Designing an antibody Fv against a glutaredoxin family protein

The target, a glutaredoxin family protein from Actinomycetes: MVEITLIAKPGCHLCDEARPIVERVVAGFDGVAMTEVSILDDPALEARWADDIPVVLIDGRPHSSWRVDPEKLADRIRSRLTA

The starting antibody Fv: VH: EVQLQESGPSLVKPSQTLSLTCSVTGDSVTSGYSSWIRKFPGNKLEYMGYIDYDGSTRYHPSLKSRISITRDTSKNQYYLQLNSVTTEDTATYYCARLGGSYWGQGTSVTVSS VL: DIVLTQSPATLSVTPGDSVSLSCRASQSVLGFLHWYQQKSHESPRLLIKYADILESGIPSRFSGSGSGTDFTLSINSVETEDFGMYFCQQVLRFPYTFGGGTKLEIK

Computed backbone of the complex, before any changes:
């Protein structure tokens, strides 16, 4: 199971643009779970990521910030699923 | 509202450089993708490349040696430069932004001696 | 490059008919497919993004569906202003290729 985390906050325009892209990529694979977390709900996430949101983590590791390239995300997920 | 308008020559001789300008109003040229797309005779569309908000570019592999996409943020414009043109570069050229949400009217370019 | 094959090449209909246009990709593009309309002497107009999201300002008679390799644009009750060319574009893998188009024309 590959875990995709979108780190965001309410009212973030870049986050709203990234969310449908991440959702469409994740929907194309079996064995992938997606969660979204808000920096407003976790002071540690805010301290680490507030200037970088939206952040995509793959199995807890940083993959991208600000904008999501669906090709790169899909390729990375596929690589993790075959490892 | 966001508007795009292409400008440049309608006739270019073979081996010369085609230079086009896209003028953007209603939005900043740095707030998203800025791309060039062309339509050949026979209704074939080709995505030529783009310049992203951070200035990074990506070009169609068949054009990579001849194409340059640049911008001028003070004029809110972005540009296409296509070197060493041939008659096969005859097309209608469009600027387009934000994933195809906004298109210019198109400018017809003929490459002919 | 990912090849997009659109069918039919031409579709002749009477206003009020409902139609479906097909776009088939040579490999999976997941849900990363856009649909455009281009009328005579106009620039392309984005109708549907990411397979099934209706672009702001586009009439609700347009809808999109599909994923992977098979995609459909549907027009419920074609209106006279809908005649023209329709193109699909994949936006997953660069270069972002287009289909050859379907011409929607009045019977």
């Amino acid at each position: 199971m590959v875990e995709i985390t979108l780190i965001a906050k309410p009212g973030c325009h870049l986050c709203d643009e990234a969310r449908p892209i991440v959702e469409r990529v994740v929907a194309g694979f079996d064995g992938v779970a997606m969660t979204e977390v808000s920096i407003l709900d976790d002071p540690a996430l805010e301290a680490r990521w507030a200037d970088d949101i939206p952040v995509v983590l793959i199995d807890g590791r940083p993959h991208s910030s600000w904008r999501v390239d669906p090709e790169k995300l899909a390729d990375r997920i596929r690589s993790r699923l075959t490892a | 509202e966001v508007q795009l308008q292409e400008s440049g020559p309608s006739l270019v001789k073979p081996s010369q450089t085609l230079s086009l300008t896209c003028s953007v109003t209603g939005d900043s040229v740095t707030s998203g993708y800025s791309s060039w797309i062309r339509k050949f005779p026979g209704n074939k569309l080709e995505y030529m490349g783009y310049i992203d908000y951070d200035g990074s570019t990506r070009y169609h592999p068949s054009l990579k040696s001849r194409i340059s996409i640049t911008r001028d943020t003070s004029k809110n414009q972005y540009y296409l430069q296509l070197n060493s043109v041939t008659t096969e570069d005859t097309a209608t050229y469009y600027c387009a932004r934000l994933g195809g949400s906004y298109w210019g009217q198109g400018t017809s370019v003929t490459v002919s001696s | 490059d990912i090849v997009l094959t659109q069918s039919p090449a031409t579709l002749s209909v009477t206003p009020g008919d409902s139609v479906s246009l097909s776009c088939r990709a040579s490999q999976s593009v997941l849900g990363f497919l856009h649909w455009y309309q281009q009328k005579s002497h106009e620039s392309p107009r984005l109708l549907i993004k990411y397979a099934d999201i209706l672009e702001s300002g586009i009439p609700s008679r347009f809808s999109g569906s599909g994923s992977g390799t098979d995609f459909t644009l549907s027009i419920n009750s074609v209106e006279t202003e809908d005649f023209g060319m329709y193109f699909c574009q994949q936006v997953l893998r660069f270069p972002y290729t287009f289909g050859g188009g379907t011409k929607l024309e009045i019977k």

Residues are numbered sequentially along each chain. Antibody residues are marked heavy-chain or light-chain, and all others belong to the target.

The site spans a helical patch around Ile21, Arg24 and Val25 and a stretch from Trp66 to Arg78 that includes Pro70, Glu71 and Asp75. The light-chain loops make most of the starting contacts. All structures and binding changes here are computed, not measured in the lab. Each design makes swaps in the parent sequence, the best so far, and is compared with it.

Problem: Does light-chain Asp52Ser push predicted affinity up or down?

Solution: Down. In CDR-L2, Asp52 forms a salt bridge with Arg24. Neutral serine cannot supply that charge pairing, which may explain why the model no longer places the antibody reliably.

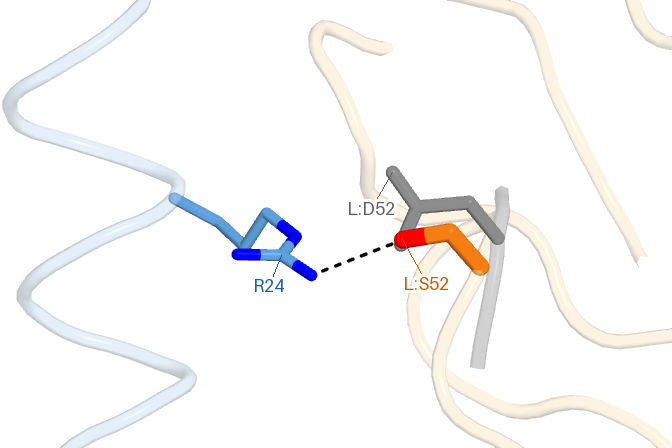
Light-chain Asp52Ser near Arg24, with the old side chain gray, the new one orange and target residues blue. Dashes in these pictures mark polar contacts in a single prediction; the discussion ignores those that don't recur across predictions.

Problem: Determine whether light-chain Leu30Val/Arg93Ser retains, exceeds or falls short of the parent sequence's predicted binding.

Solution: It falls far short, and its placement is uncertain. Light-chain Leu30 in CDR-L1 only grazes Val25, Gly28 and Ala74, while light-chain Arg93 in CDR-L3 forms salt bridges with Glu71 and Asp75. Losing those bridges is a plausible cause, but neither swap is tested alone.

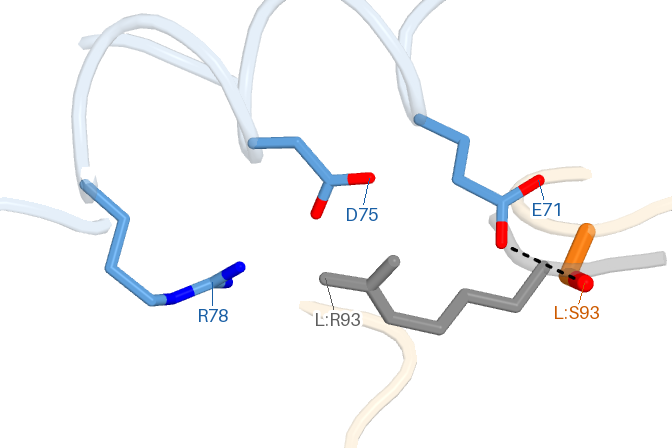
Light-chain Arg93Ser with Glu71, Asp75 and Arg78.

Problem: Rate light-chain Phe32Leu/Asp52Ser as a modification to binding.

Solution: Highly beneficial, by prediction. In CDR-L1, Phe32 rests against Ile21, Arg24, Val25 and Pro70, whereas leucine keeps to Arg24 and Pro70. Light-chain Ser52 now hydrogen-bonds to Arg24 in place of the salt bridge. Since the serine alone fares worse, leucine makes the difference in this pairing, perhaps because a smaller, more flexible side chain seats better between the helices. This design becomes the parent sequence.

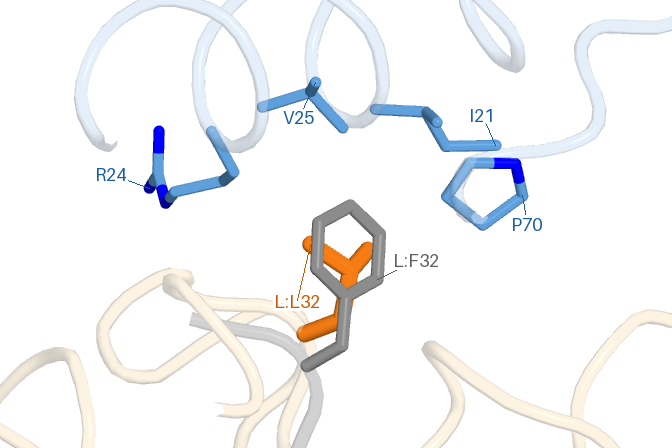
Light-chain Phe32Leu with Ile21, Arg24, Val25 and Pro70.

Problem: Assess whether light-chain Ser52Asp/Val91Phe damages binding to the target.

Solution: It does; predicted binding suffers. Aspartate trades the hydrogen bond to Arg24 for the original salt bridge, and phenylalanine in CDR-L3 only brushes Pro70, as valine does. These contacts do not explain the decline, and the blame cannot be assigned to either swap.

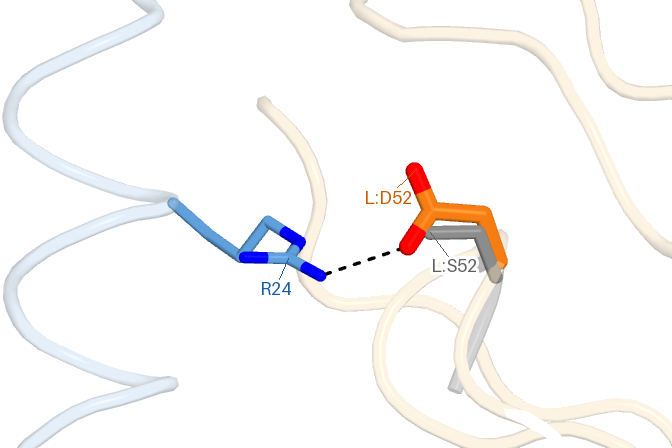
Light-chain Ser52Asp beside Arg24.

Problem: Would heavy-chain Ser31Thr with light-chain Ser52Arg be a gain or a loss for binding?

Solution: A large predicted loss. In CDR-H1, threonine gives up serine's faint contact with Arg67. The new light-chain arginine lies against Arg24, replacing a hydrogen bond with neighbouring positive charges, and light-chain Ile53 loses its hold on Arg24. Repulsion is a likely contributor, though the swaps are not separated.

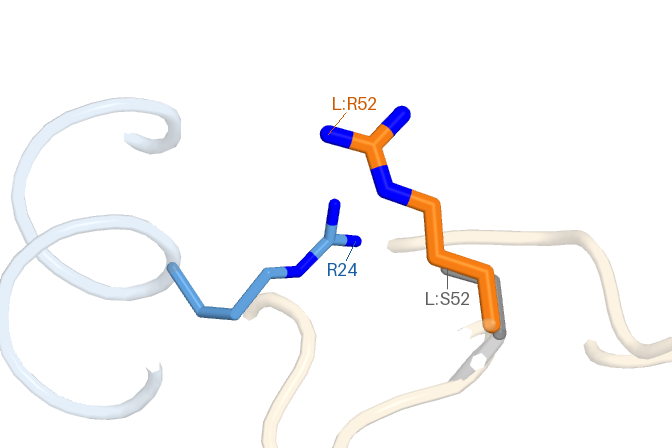
Light-chain Ser52Arg beside Arg24.

Problem: Does light-chain Gly31Leu weaken binding?

Solution: Yes, sharply, in the model. This CDR-L1 glycine hardly meets Arg24, while leucine presses against Arg24 and Ala27. Heavy-chain Tyr33 and Asp52 gain contact with Arg67, but light-chain Ile53 leaves Arg24. The added bulk may shift the whole antibody, so new contacts need not mean a better fit.

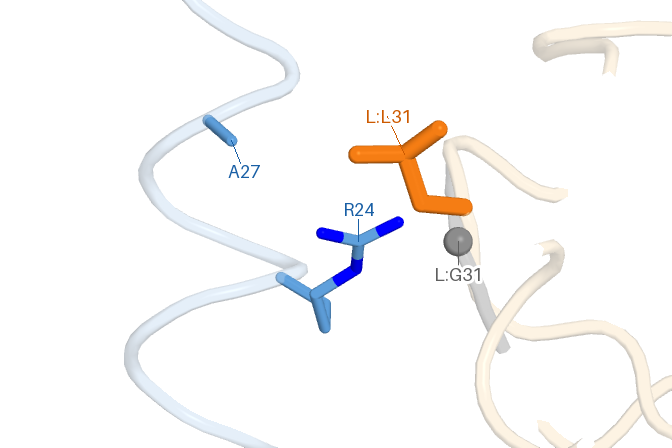
Light-chain Gly31Leu with Arg24 and Ala27.

Problem: Which way does light-chain Phe94Arg push predicted affinity?

Solution: Up. In CDR-L3, phenylalanine only skims Glu71, whereas arginine forms salt bridges with Asp69 and Glu71. A long, positive side chain appears to suit this acidic patch better than a nonpolar ring. The swap joins the parent sequence.

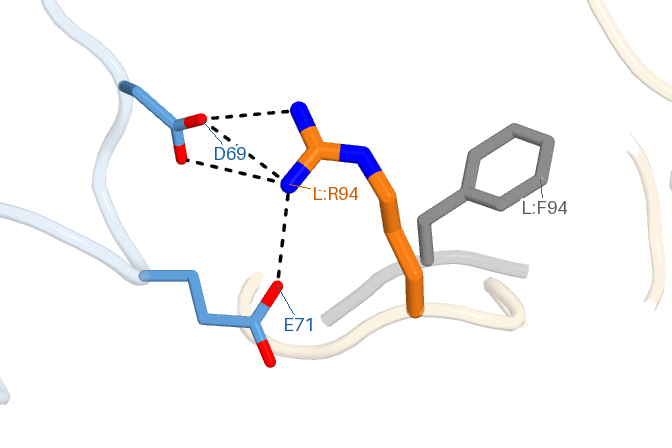
Light-chain Phe94Arg with Asp69 and Glu71.

Problem: Determine whether light-chain Tyr50Trp retains, exceeds or falls short of the parent sequence's predicted binding.

Solution: It falls well short. In CDR-L2, both residues lie against Pro20, Ile21 and Arg24 and make a hydrogen bond with Arg24 involving the backbone. The unchanged contacts leave the drop unexplained, although the larger ring may fit less comfortably.

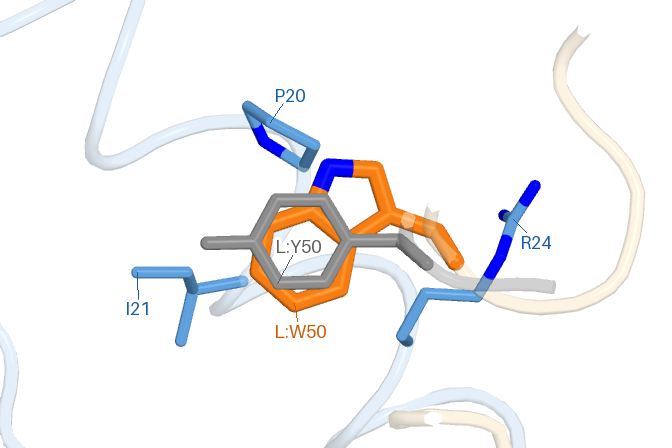
Light-chain Tyr50Trp with Pro20, Ile21 and Arg24.

Problem: Rate light-chain Tyr50Thr as a modification to binding.

Solution: Very harmful, the model predicts, and no dependable arrangement of the complex emerges. Threonine is probably too short to cover Pro20, Ile21 and Arg24 as tyrosine does. Together with the tryptophan result, this suggests that the position needs a particular size and shape.

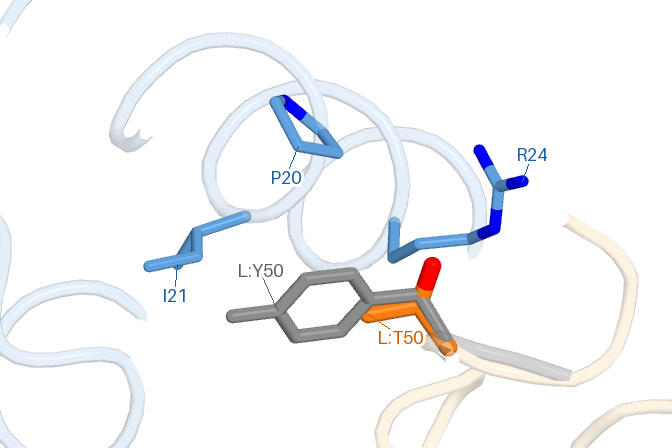
Light-chain Tyr50Thr, laid onto the earlier design's pose, with Pro20, Ile21 and Arg24.

Problem: Assess whether heavy-chain Ser31Ala with light-chain Gly31Ser damages binding.

Solution: It does; predicted binding suffers badly. Heavy-chain alanine keeps serine's backbone hydrogen bond with Arg67. Light-chain serine leans on Arg24, which glycine only grazes, and light-chain Arg94 adds a backbone hydrogen bond with Glu71. These contacts alone do not account for the loss.

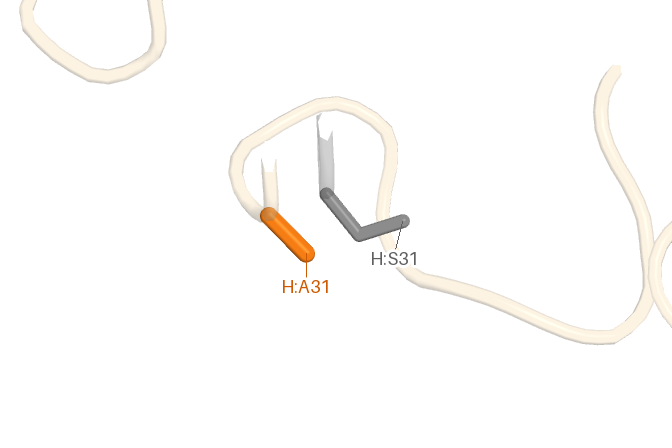
Heavy-chain Ser31Ala, with no target residue close enough to be drawn.

Problem: Would heavy-chain Ser31Ala alone be a gain or a loss?

Solution: Neither one; predicted binding is about the same, and the parent sequence stays. The backbone hydrogen bond with Arg67 gives way to no consistent contact, so it seems dispensable. This points to light-chain Gly31Ser as the trouble in the previous design, perhaps because even a small side chain crowds Arg24.

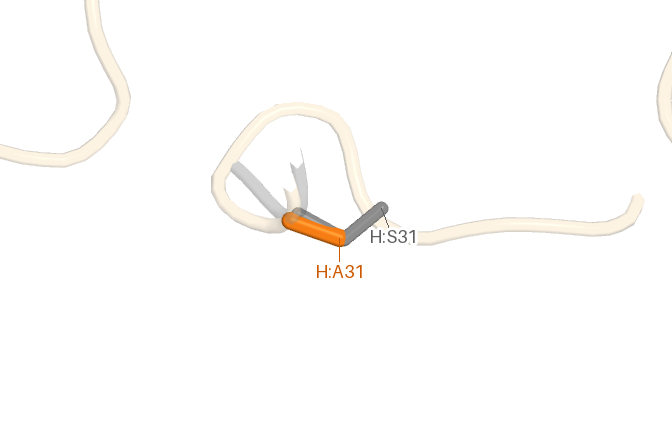
Heavy-chain Ser31Ala, with no target residue near enough to show.

Problem: Does light-chain Leu30Thr weaken binding?

Solution: No, it is predicted to strengthen it. Threonine sits against Val25 and Gly28, as leucine does in the parent sequence, and light-chain Leu32 gains contact with Val25. The shorter side chain may let CDR-L1 settle closer to the helix. This swap is carried forward.

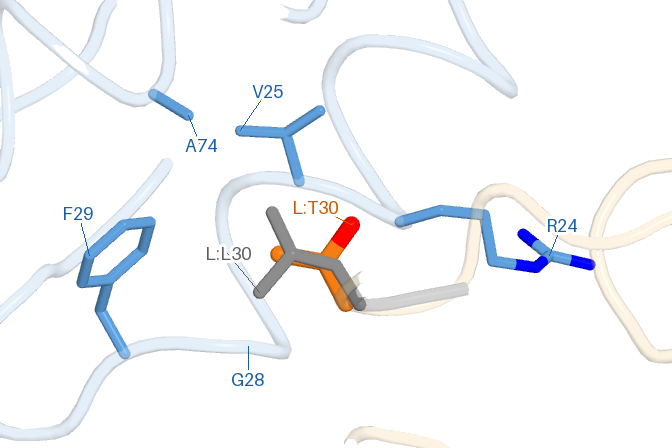
Light-chain Leu30Thr with Arg24, Val25, Gly28, Phe29 and Ala74.

Problem: Does heavy-chain Tyr53Lys with light-chain Gly31Pro push predicted affinity up or down?

Solution: Far down, with no trustworthy placement. In CDR-H2, tyrosine rests on Arg67, which lysine could repel. Proline restricts the light-chain backbone where glycine sits just off Arg24. Either swap could be responsible.

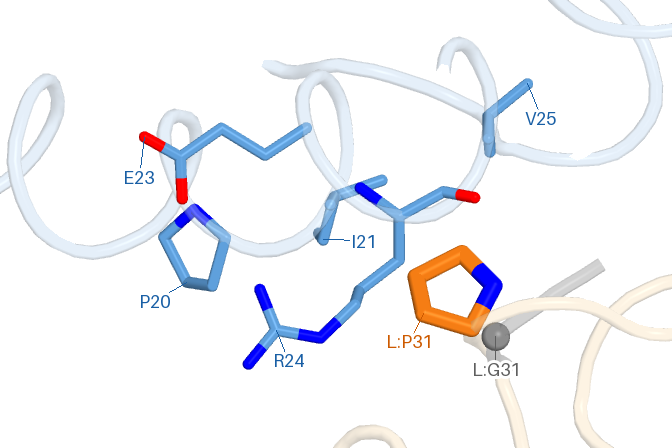
Light-chain Gly31Pro, laid onto the earlier design's pose, with Pro20, Ile21, Glu23, Arg24 and Val25.

Problem: Determine whether light-chain Gly31Gln/Tyr50Gln retains, exceeds or falls short of the parent sequence's predicted binding.

Solution: It falls far short, and the model cannot settle on a complex. One glutamine adds bulk near Arg24, and the other removes the ring covering Pro20, Ile21 and Arg24. Both positions have proved sensitive, so both may contribute.

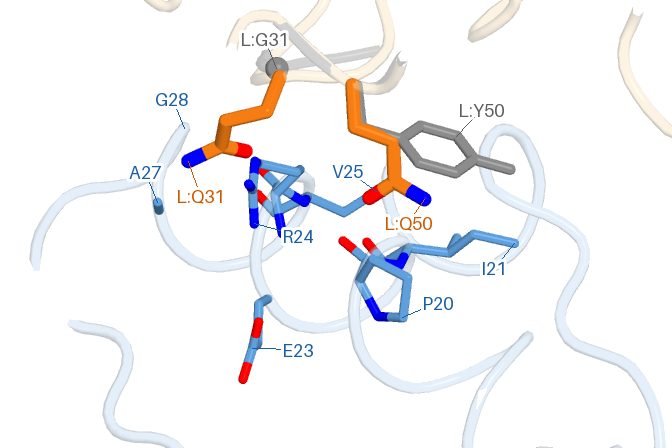
Light-chain Gly31Gln/Tyr50Gln, laid onto the earlier design's pose, with target residues including Pro20, Ile21, Arg24 and Ala27.

Problem: Rate light-chain Leu32Phe/Tyr50Ile as a modification to binding.

Solution: Strongly harmful in the prediction, with the docking left unclear. Phenylalanine returns bulk where leucine fits against Arg24, Val25 and Pro70. Isoleucine is hydrophobic but lacks the flat ring that tyrosine lays over Pro20, Ile21 and Arg24. Their separate effects are unknown.

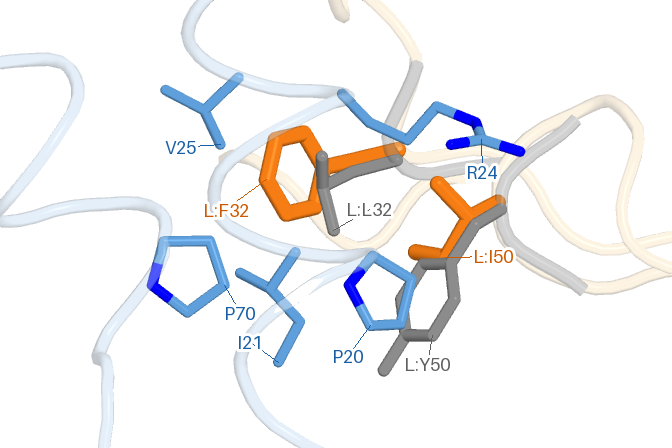
Light-chain Leu32Phe/Tyr50Ile, laid onto the earlier design's pose, with Pro20, Ile21, Arg24, Val25 and Pro70.

Problem: Assess whether light-chain Tyr50Thr damages binding now that the parent sequence carries light-chain Thr30.

Solution: It does; predicted binding again drops steeply and the placement is unreliable. The improvement in CDR-L1 apparently cannot make up for losing tyrosine's contacts with Pro20, Ile21 and Arg24.

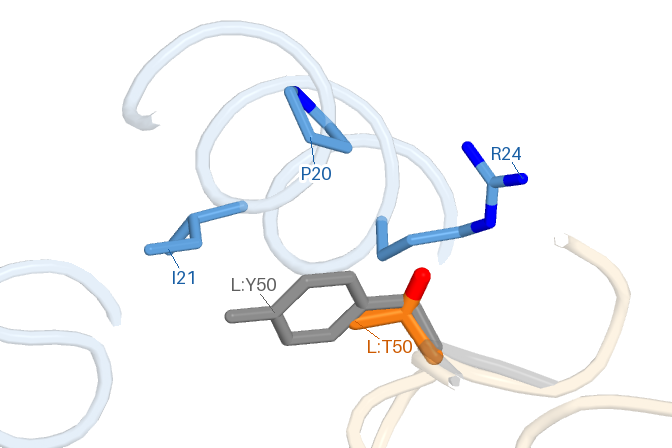
Light-chain Tyr50Thr, laid onto the earlier design's pose, beside Pro20, Ile21 and Arg24.

The best design carries light-chain Leu30Thr/Phe32Leu/Asp52Ser/Phe94Arg and an unchanged heavy chain. It is predicted to bind far better than the start, with a confidently modelled interface.

Its sequence: VH: EVQLQESGPSLVKPSQTLSLTCSVTGDSVTSGYSSWIRKFPGNKLEYMGYIDYDGSTRYHPSLKSRISITRDTSKNQYYLQLNSVTTEDTATYYCARLGGSYWGQGTSVTVSS VL: DIVLTQSPATLSVTPGDSVSLSCRASQSVTGLLHWYQQKSHESPRLLIKYASILESGIPSRFSGSGSGTDFTLSINSVETEDFGMYFCQQVLRRPYTFGGGTKLEIK

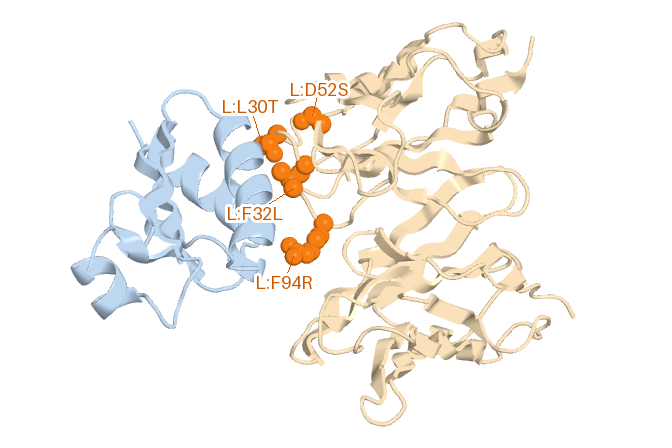
The final complex, with the target pale blue, the antibody pale orange and side chains that differ from the start as orange spheres.

Around Arg24, the predictions favor a close fit over added bulk. They prefer light-chain Tyr50 over Pro20, Ile21 and Arg24, a compact light-chain Thr30 against Val25 and Gly28, and an aliphatic light-chain Leu32 reaching Val25 and Pro70. With that leucine present, light-chain Ser52 serves as a small hydrogen-bonding partner for Arg24.

At the acidic patch of Asp69, Glu71 and Asp75, they favor positive side chains, supplied by light-chain Arg93 and Arg94. Light-chain Ile53 on Pro20 and Arg24, light-chain Leu92 on Pro70 and heavy-chain Tyr53 on Arg67 add packing, though none is tested alone.

The predictions argue against replacing light-chain Gly31 or Tyr50. Less certainly, since the evidence comes from paired swaps, they also argue against removing light-chain Arg93 or placing positive charge beside Arg24 or Arg67.